Antibody Fv design against a Bacteroidales excisionase family protein

The target was an excisionase family DNA binding domain-containing protein from Bacteroidales, and the sequence used may be just one domain of it. The site centred on a helical stretch carrying several arginines, together with its flanking loops and nearby strands.

Target sequence: MLNEEVLKIVLNDKTFGQREAATIVGGRGRLFRLVGSGAIRAEKKPANRQNGRWYCNAFDVLKHAALK

Starting Fv: VH: QVQLVESGGGVVQPGRSLRLSCAASGFTFSSYAMHWVRQTPDRGLEWVAIIAYNGKFEFYADSVKGRFTISRDNYKNTLYLQMNSLRAEDTAVYFCARDDALSDPGDALGYWGQGTLVTVSS VL: DIQMTQSPSTLSASVGDRVTITCRASQSVSNYLAWYQQKPGKAPKLLIYKASSLQTGVPSRFSGSGSGTEFTLTISGLQPDDFVTYYCLQLDDWLTFGQGTKVEIK

Co-folded model of the target and the binder:
Amino acid sequence: MLNEEVLKIVLNDKTFGQREAATIVGGRGRLFRLVGSGAIRAEKKPANRQNGRWYCNAFDVLKHAALK
Amino acid sequence: QVQLVESGGGVVQPGRSLRLSCAASGFTFSSYAMHWVRQTPDRGLEWVAIIAYNGKFEFYADSVKGRFTISRDNYKNTLYLQMNSLRAEDTAVYFCARDDALSDPGDALGYWGQGTLVTVSS
Amino acid sequence: DIQMTQSPSTLSASVGDRVTITCRASQSVSNYLAWYQQKPGKAPKLLIYKASSLQTGVPSRFSGSGSGTEFTLTISGLQPDDFVTYYCLQLDDWLTFGQGTKVEIK
């Protein structure tokens, strides 16, 4: 049986890329609005680059799951 | 009272640049994503760009990608749109708008400025 | 990309009339649909969000309905200030506006 508090800790330490996160939340535009408000915590590496790689917090992404 | 005030519009020649500003007040600017939306009589309302609450993520409509840059200064509570390589089809009234979606992507753009006119003509 | 088709483009009516404006989406947008009113020379004003929720300060004669691909804005008992243009906006995948409906006095 999974411990829910352990799952929160593990998922807060994991990330999804932009494409995976967009699929889970139901679209790229939807992901952008959620990242835009901070509902999904995300980082881009390297920062301040157009082509930076996205790292979206996995707990936040899964909390907003809306697979179509 | 949420208030958004655009400025910086004007008449420019094709190929030139223009920078728009949007001054925000009456809310915690750094908590909200912000948009630019433009309007013409023949094309109606067209979304242009979004910037994240912290200024670290931006996205653009295909029609402006590579020419326009959205930015923000959370210390000055100001949103910007740098418009380069302007074309006649960029002629429009430009609005800034607050994205009201804090946690619910169903929330809308509830607060808009009054707009600033950009005219690109020879 | 989601297309929004708004109908009619122009609507003639009288003060006191009940009118209905329709938006159709090219794919489901769930209830992520907003309605805006725009007076000449002014910014759009939010009337309805999430398809049917009335924005604070908007008169109750405005109502929204629908989900998925078909949405309606209904104005019950048109007032003089309502003879302006209305837009829908989908917010499900990016942002797409309908082309607008101008409500004109008959």

All structures and outcomes here are predictions from a structural model, plausible but untested by experiment. Numbering is sequential along each chain. Antibody residues are marked VH or VL, and unmarked residues belong to the target.

In the starting design, CDR-H2 lay against Phe32, Gly36 and the strand residues Ala42 to Lys44. CDR-H3 met Arg33 and Ser37, with VH Asp99 forming a salt bridge to the arginine, while the VL loops covered Arg28 to Arg33. This Fv was the initial working design, the best so far against which each mutant was compared.

The VH E58Q mutant, in CDR-H2, was expected to bind about as well as the starting design, which was retained. VH Glu58 had formed a salt bridge with Lys44, whereas the neutral glutamine only grazed Lys44 and Phe32. That charge pair apparently contributed little.

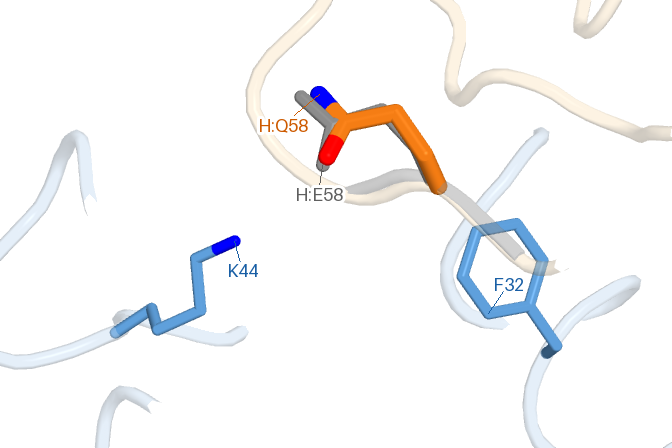
VH E58Q beside target Phe32 and Lys44, with the old side chain in gray, the new one in orange and target residues in blue. Throughout, dashed lines are the polar contacts of just the one model drawn; the description keeps to bonds found in a majority of the models.

Combining VH D107E with VL Y32R and D93N gave what was expected to be a stronger binder, and it became the working design. In CDR-H3, VH Asp107 had made a backbone hydrogen bond to Arg33, while the glutamate formed salt bridges with Arg30 and Arg33. In CDR-L3, VL Asn93 kept the aspartate's hydrogen bond to the Gly29 backbone, added one to the Arg30 backbone and packed against Gly27. In CDR-L1, VL Arg32 lay against Arg30 as the tyrosine had, although this brought like charges together. VH Phe57 gained contact with Phe32, while VH Leu102 and Pro105 lost hydrogen bonds. The gain could not be assigned to any one mutation.

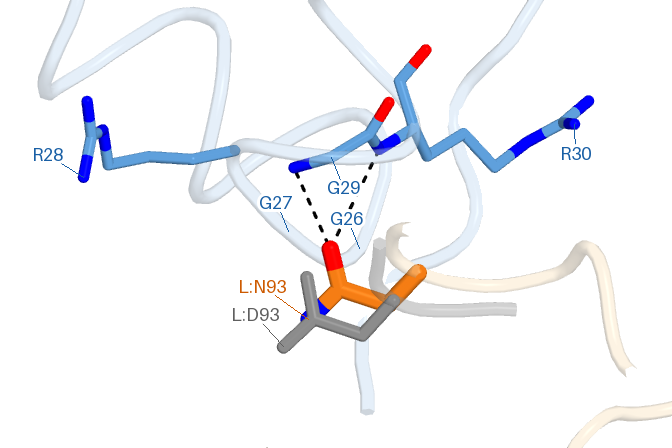
VL D93N with target residues Gly26 to Arg30.

With VL N93S, a weaker binder was expected, so the asparagine stayed. The serine merely brushed Gly29, giving up the backbone hydrogen bonds and the packing against Gly27. The VH Phe59 contact with Arg28 and the VL Asp92 salt bridge to Lys68 also went. Serine was probably too short to reach the exposed backbone at the start of the helix.

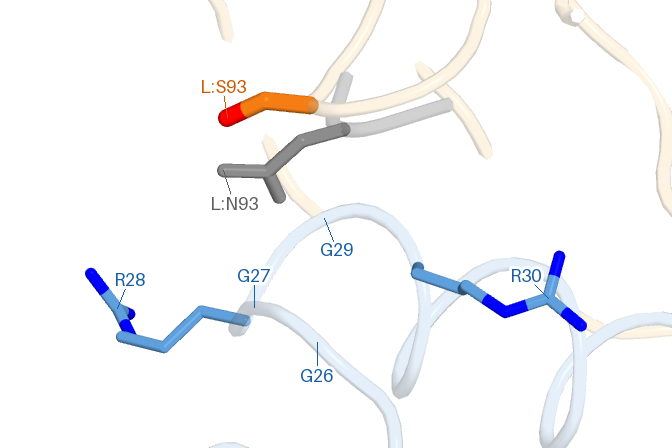
VL N93S with target residues Gly26 to Arg30.

VH Y53F, in CDR-H2, left the expected binding essentially unchanged and was not adopted. Phenylalanine reproduced the tyrosine's packing against Ser37 and Gly38 and its main-chain hydrogen bond with Gly36, so the hydroxyl seemed dispensable. Small losses elsewhere, around Phe32 and the Arg30 backbone, had no evident cost.

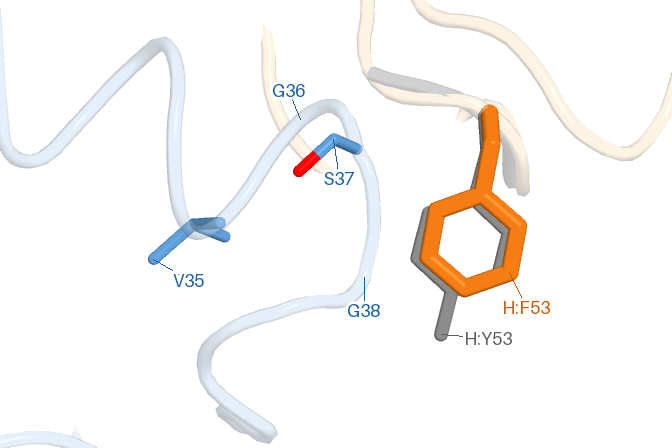
VH Y53F with target Val35, Gly36, Ser37 and Gly38.

The CDR-H3 mutation VH A101V was expected to yield a stronger binder and joined the working design. Alanine had made only glancing contact with Arg33 and Ser37, but valine packed against both, and neighbouring VH Leu102 now reached His64. The branched side chain probably filled spare room along the helix. This appeared to outweigh losing the VH Phe57 contact with Phe32 and the VL Asn93 hydrogen bond to Arg30.

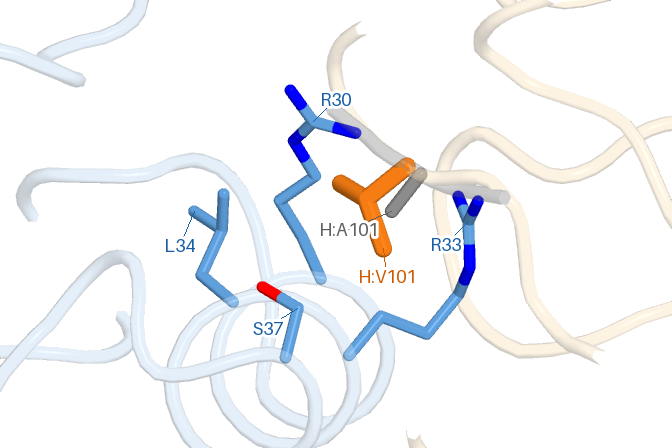
VH A101V with target Arg30, Arg33, Leu34 and Ser37.

VH E107P was expected to be a weaker binder and was set aside. The glutamate's salt bridges to Arg30 and Arg33 gave way to a faint contact with Arg33, while VH Val101 lost Ser37 and VH Leu102 lost His64. Removing the negative charge beside these arginines was a likely cause, though proline may also have distorted CDR-H3.

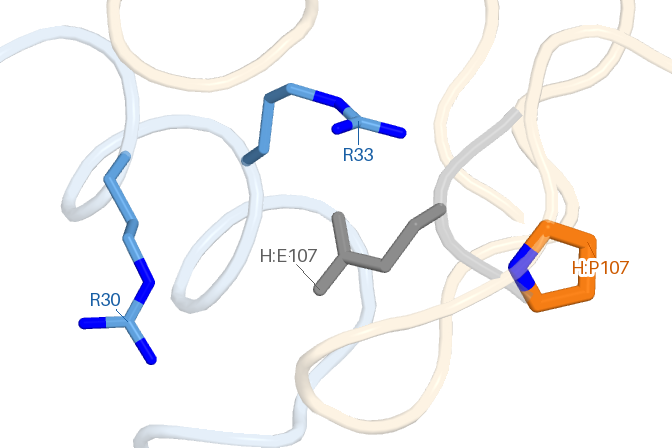
VH E107P with target Arg30 and Arg33.

No real change in binding was expected from VH S103D, and the serine was kept. Neither residue made a lasting contact from this part of CDR-H3. Added negative charge apparently did little without a basic partner in reach.

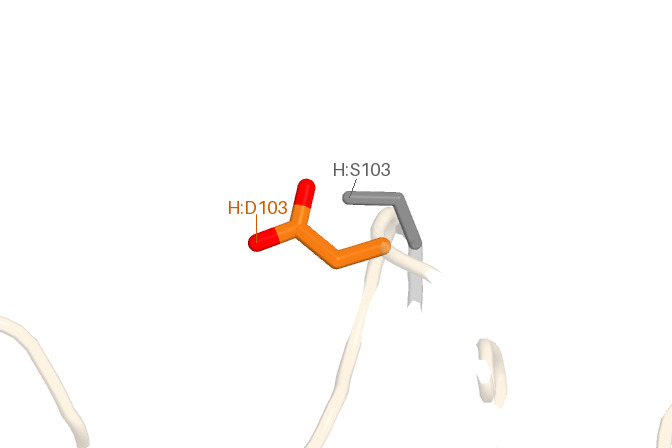
VH S103D, with no target residue near enough to be drawn.

A mutant carrying VH Y53F, D100P and E107W was expected to be a weaker binder and was dropped. VH Phe53 preserved the tyrosine's contacts and added Ser37, and VH Pro100 skimmed Arg33 much as the aspartate had. VH Trp107 replaced the salt bridges with packing against Arg30, Arg33 and Leu34 and a backbone hydrogen bond to Arg33. VH Leu102 again lost His64. Since Y53F alone had been neutral, suspicion fell on the CDR-H3 mutations: bulk may have been a poor substitute for charge, or proline may have strained the loop.

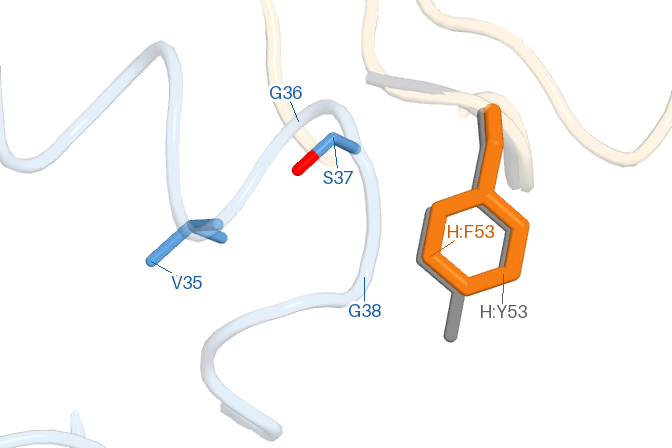
VH Y53F with target residues Val35 to Gly38.

Together, the CDR-H2 mutations VH A52S, E58Q and F59A were expected to make a stronger binder, and all were carried into the working design. VH Ser52 sat against Gly36 as the alanine had. VH Glu58 had by now only a marginal contact with Phe32 and Lys44, which the glutamine kept while also brushing Gln50. VH Ala59 still met Phe32 but gave up the phenylalanine's contact with Arg28, and VH Asp99 gained packing against Arg33. Removing the ring may have let the helix settle more closely, but neither F59A nor A52S was tested alone.

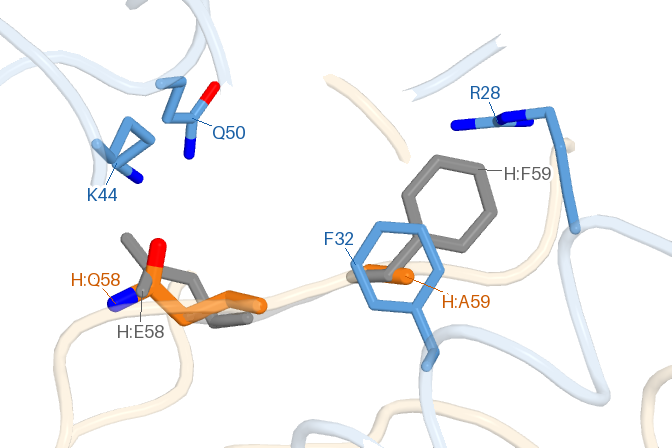
VH F59A and E58Q with target Arg28, Phe32, Lys44 and Gln50.

A much weaker binder was expected from VL D92Y, in CDR-L3, and it was rejected. In the working design the aspartate only grazed Arg30, and the tyrosine made similarly slight contacts with Gly26, Arg30 and Ala66. Further away, VH Ala33 lost its main-chain hydrogen bond with Gly36, VH Asp99 its packing against Arg33, and VH Val101 its contact with Ser37. VH Tyr53 and Leu102 picked up Ser37 and Ala39, respectively. The local contacts did not explain so large a drop, but the pattern suggested that the ring shifted the Fv on the helix.

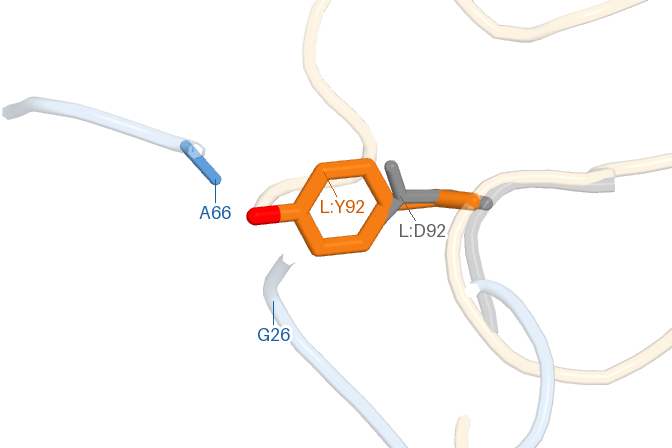
VL D92Y with target Gly26 and Ala66.

VH D99H and D100T with VL N93Q were expected to produce a far weaker binder, and the working design stood. The model could not place this mutant reliably on the target, so its new contacts were unknown. The mutations removed the VH Asp99 salt bridge to Arg33 and the marginally involved VH Asp100. They also lengthened VL Asn93, which by then was hydrogen bonding to the backbone of Arg28 and Gly29. Loss of the salt bridge was a plausible but unisolated cause.

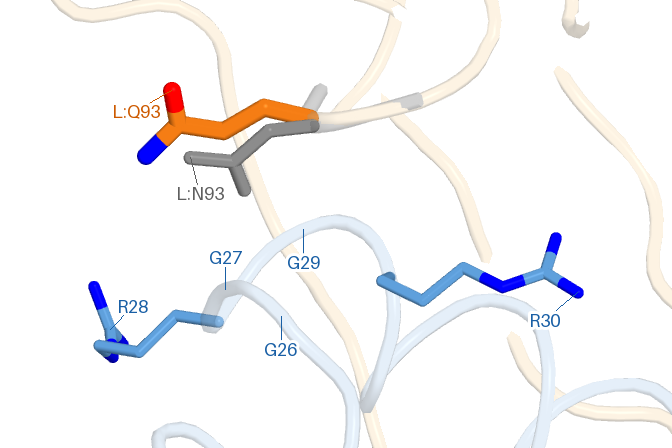
VL N93Q, overlaid on the working design's pose, with target residues Gly26 to Arg30.

For VH Y32A, in CDR-H1, the expected binding stayed about level, and the mutation was not kept. Tyrosine and alanine both lay at the fringe of Gly36. The ring seemed to offer little to the interface, and adjacent VH Ala33 lost its hydrogen bond with Gly36 without a clear penalty.

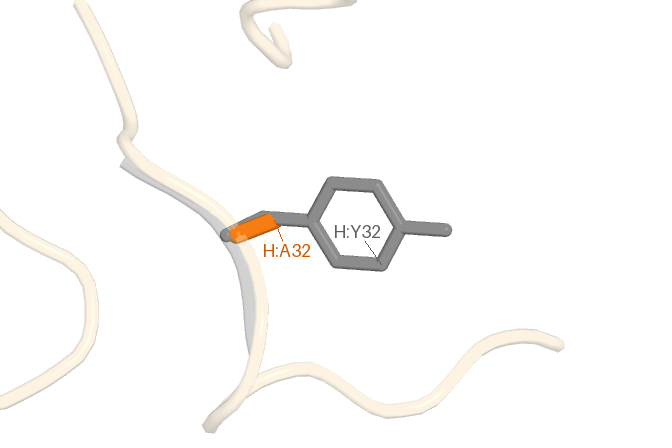
VH Y32A, with no target residue close enough to be shown.

The mutant with VH Y53N, VH D99K and VL D92E was expected to be a much weaker binder and was discarded. No dependable binding arrangement emerged. The mutations took away the VH Tyr53 ring beside Gly38, lengthened VL Asp92 near Arg30, and put a positive charge where VH Asp99 had paired with Arg33. Both mutants lacking that aspartate fared badly, which pointed to its importance, although each carried other mutations.

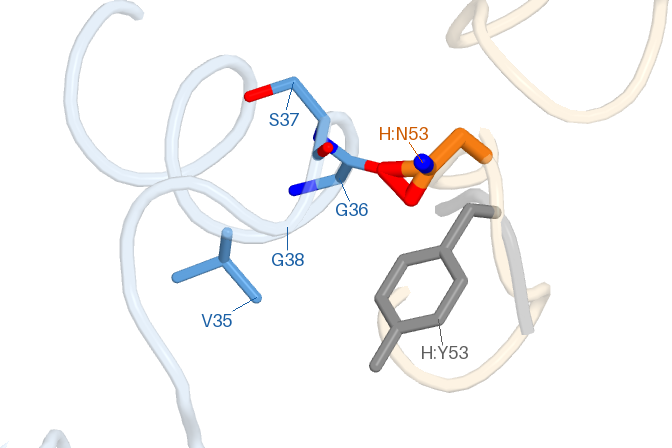
VH Y53N with target residues Val35 to Gly38.

VH Y53F, D100G and E107D together were expected to bind on a par with the working design, which remained in place. VH Phe53 matched the tyrosine's contacts, VH Gly100 gave up a slight touch on Arg33, and VH Asp107 held the salt bridges to Arg30 and Arg33. VH Leu102 added contact with Ala39. The side chain of VH Asp100 thus appeared expendable.

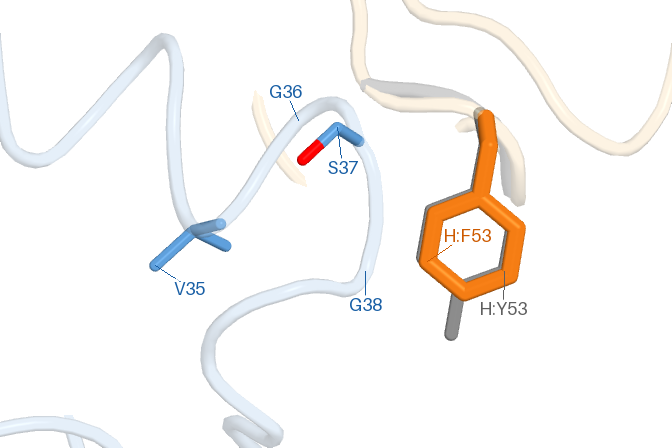
VH Y53F with target Gly36 and Gly38 and their neighbours Val35 and Ser37.

On its own, VH E107D was expected to be neither a stronger nor a weaker binder, so the glutamate stayed. The shorter acid still paired with Arg30 and Arg33, while VH Leu102 gained Leu34 and VH Val101 lost Ser37. Charge seemed to matter more than length here. Because this restored the starting residue, it also suggested that the earlier gain alongside D107E owed more to the VL mutations.

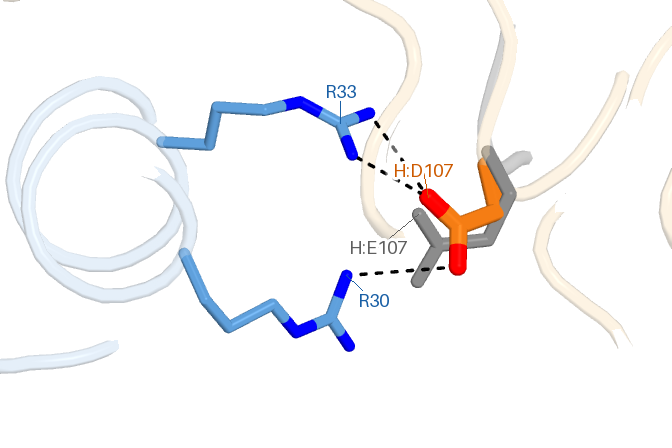
VH E107D with target Arg30 and Arg33.

Reversing a CDR-L1 charge with VL R32E gave what was expected to be a far weaker binder, and the arginine was retained. The glutamate did form a salt bridge with Arg30, in place of the arginine's like-charge packing. However, VH Ala33 lost its hydrogen bond with Gly36, VH Asp99 its packing against Arg33, and VH Leu102 its contact with His64, despite new VH contacts at Phe32 and Ser37. The local chemistry did not account for the result. The glutamate may have competed with VH Glu107 for Arg30, or lacked the flat surface that tyrosine and arginine could lay against it.

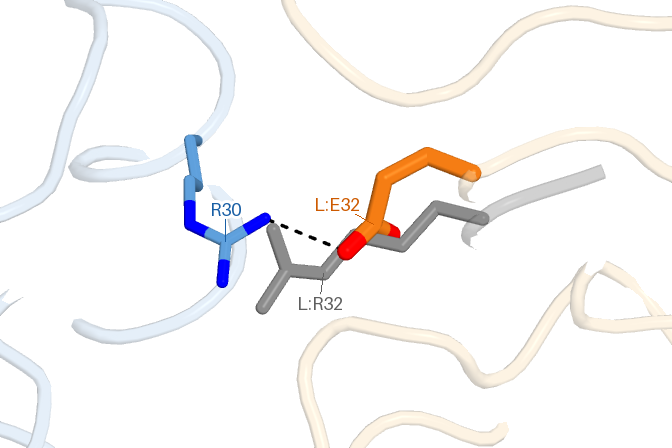
VL R32E with target Arg30.

The best design overall carried VH A52S, E58Q, F59A, A101V and D107E with VL Y32R and D93N. It was expected to be a much stronger binder than the starting Fv, and its interface was predicted with confidence.

Final Fv: VH: QVQLVESGGGVVQPGRSLRLSCAASGFTFSSYAMHWVRQTPDRGLEWVAIISYNGKFQAYADSVKGRFTISRDNYKNTLYLQMNSLRAEDTAVYFCARDDVLSDPGEALGYWGQGTLVTVSS VL: DIQMTQSPSTLSASVGDRVTITCRASQSVSNRLAWYQQKPGKAPKLLIYKASSLQTGVPSRFSGSGSGTEFTLTISGLQPDDFVTYYCLQLDNWLTFGQGTKVEIK

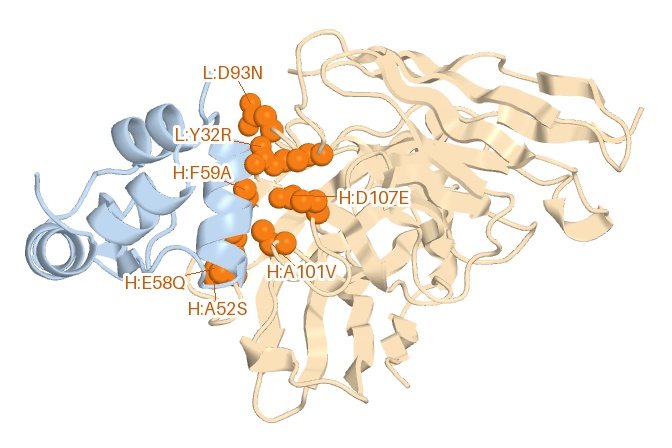
The final complex, with the target in pale blue, the Fv in pale orange and side chains that differ from the start as orange spheres.

The predictions favored an interface built around Arg30 and Arg33, with an acid of either length at VH 107, aspartate probably needed at VH 99, and valine at VH 101 packing against Arg33 and Ser37. At the start of the helix they favored asparagine at VL 93 for backbone hydrogen bonding, and arginine over glutamate at VL 32. Either tyrosine or phenylalanine served at VH 53, and alanine at VH 59 was favored as part of a set with VH Ser52 and Gln58. VH Ile50 and Phe57 and VL Leu91 and Trp94 supplied hydrophobic packing but were never varied. The substitutions tried at VH 32 and 103 made little difference.

The predictions argued against proline, and possibly tryptophan, at VH 107, against serine at VL 93 and tyrosine at VL 92, and tentatively against replacing VH Asp99. They also argued against adding acids simply because the site was basic, since a new salt bridge could accompany much weaker predicted binding.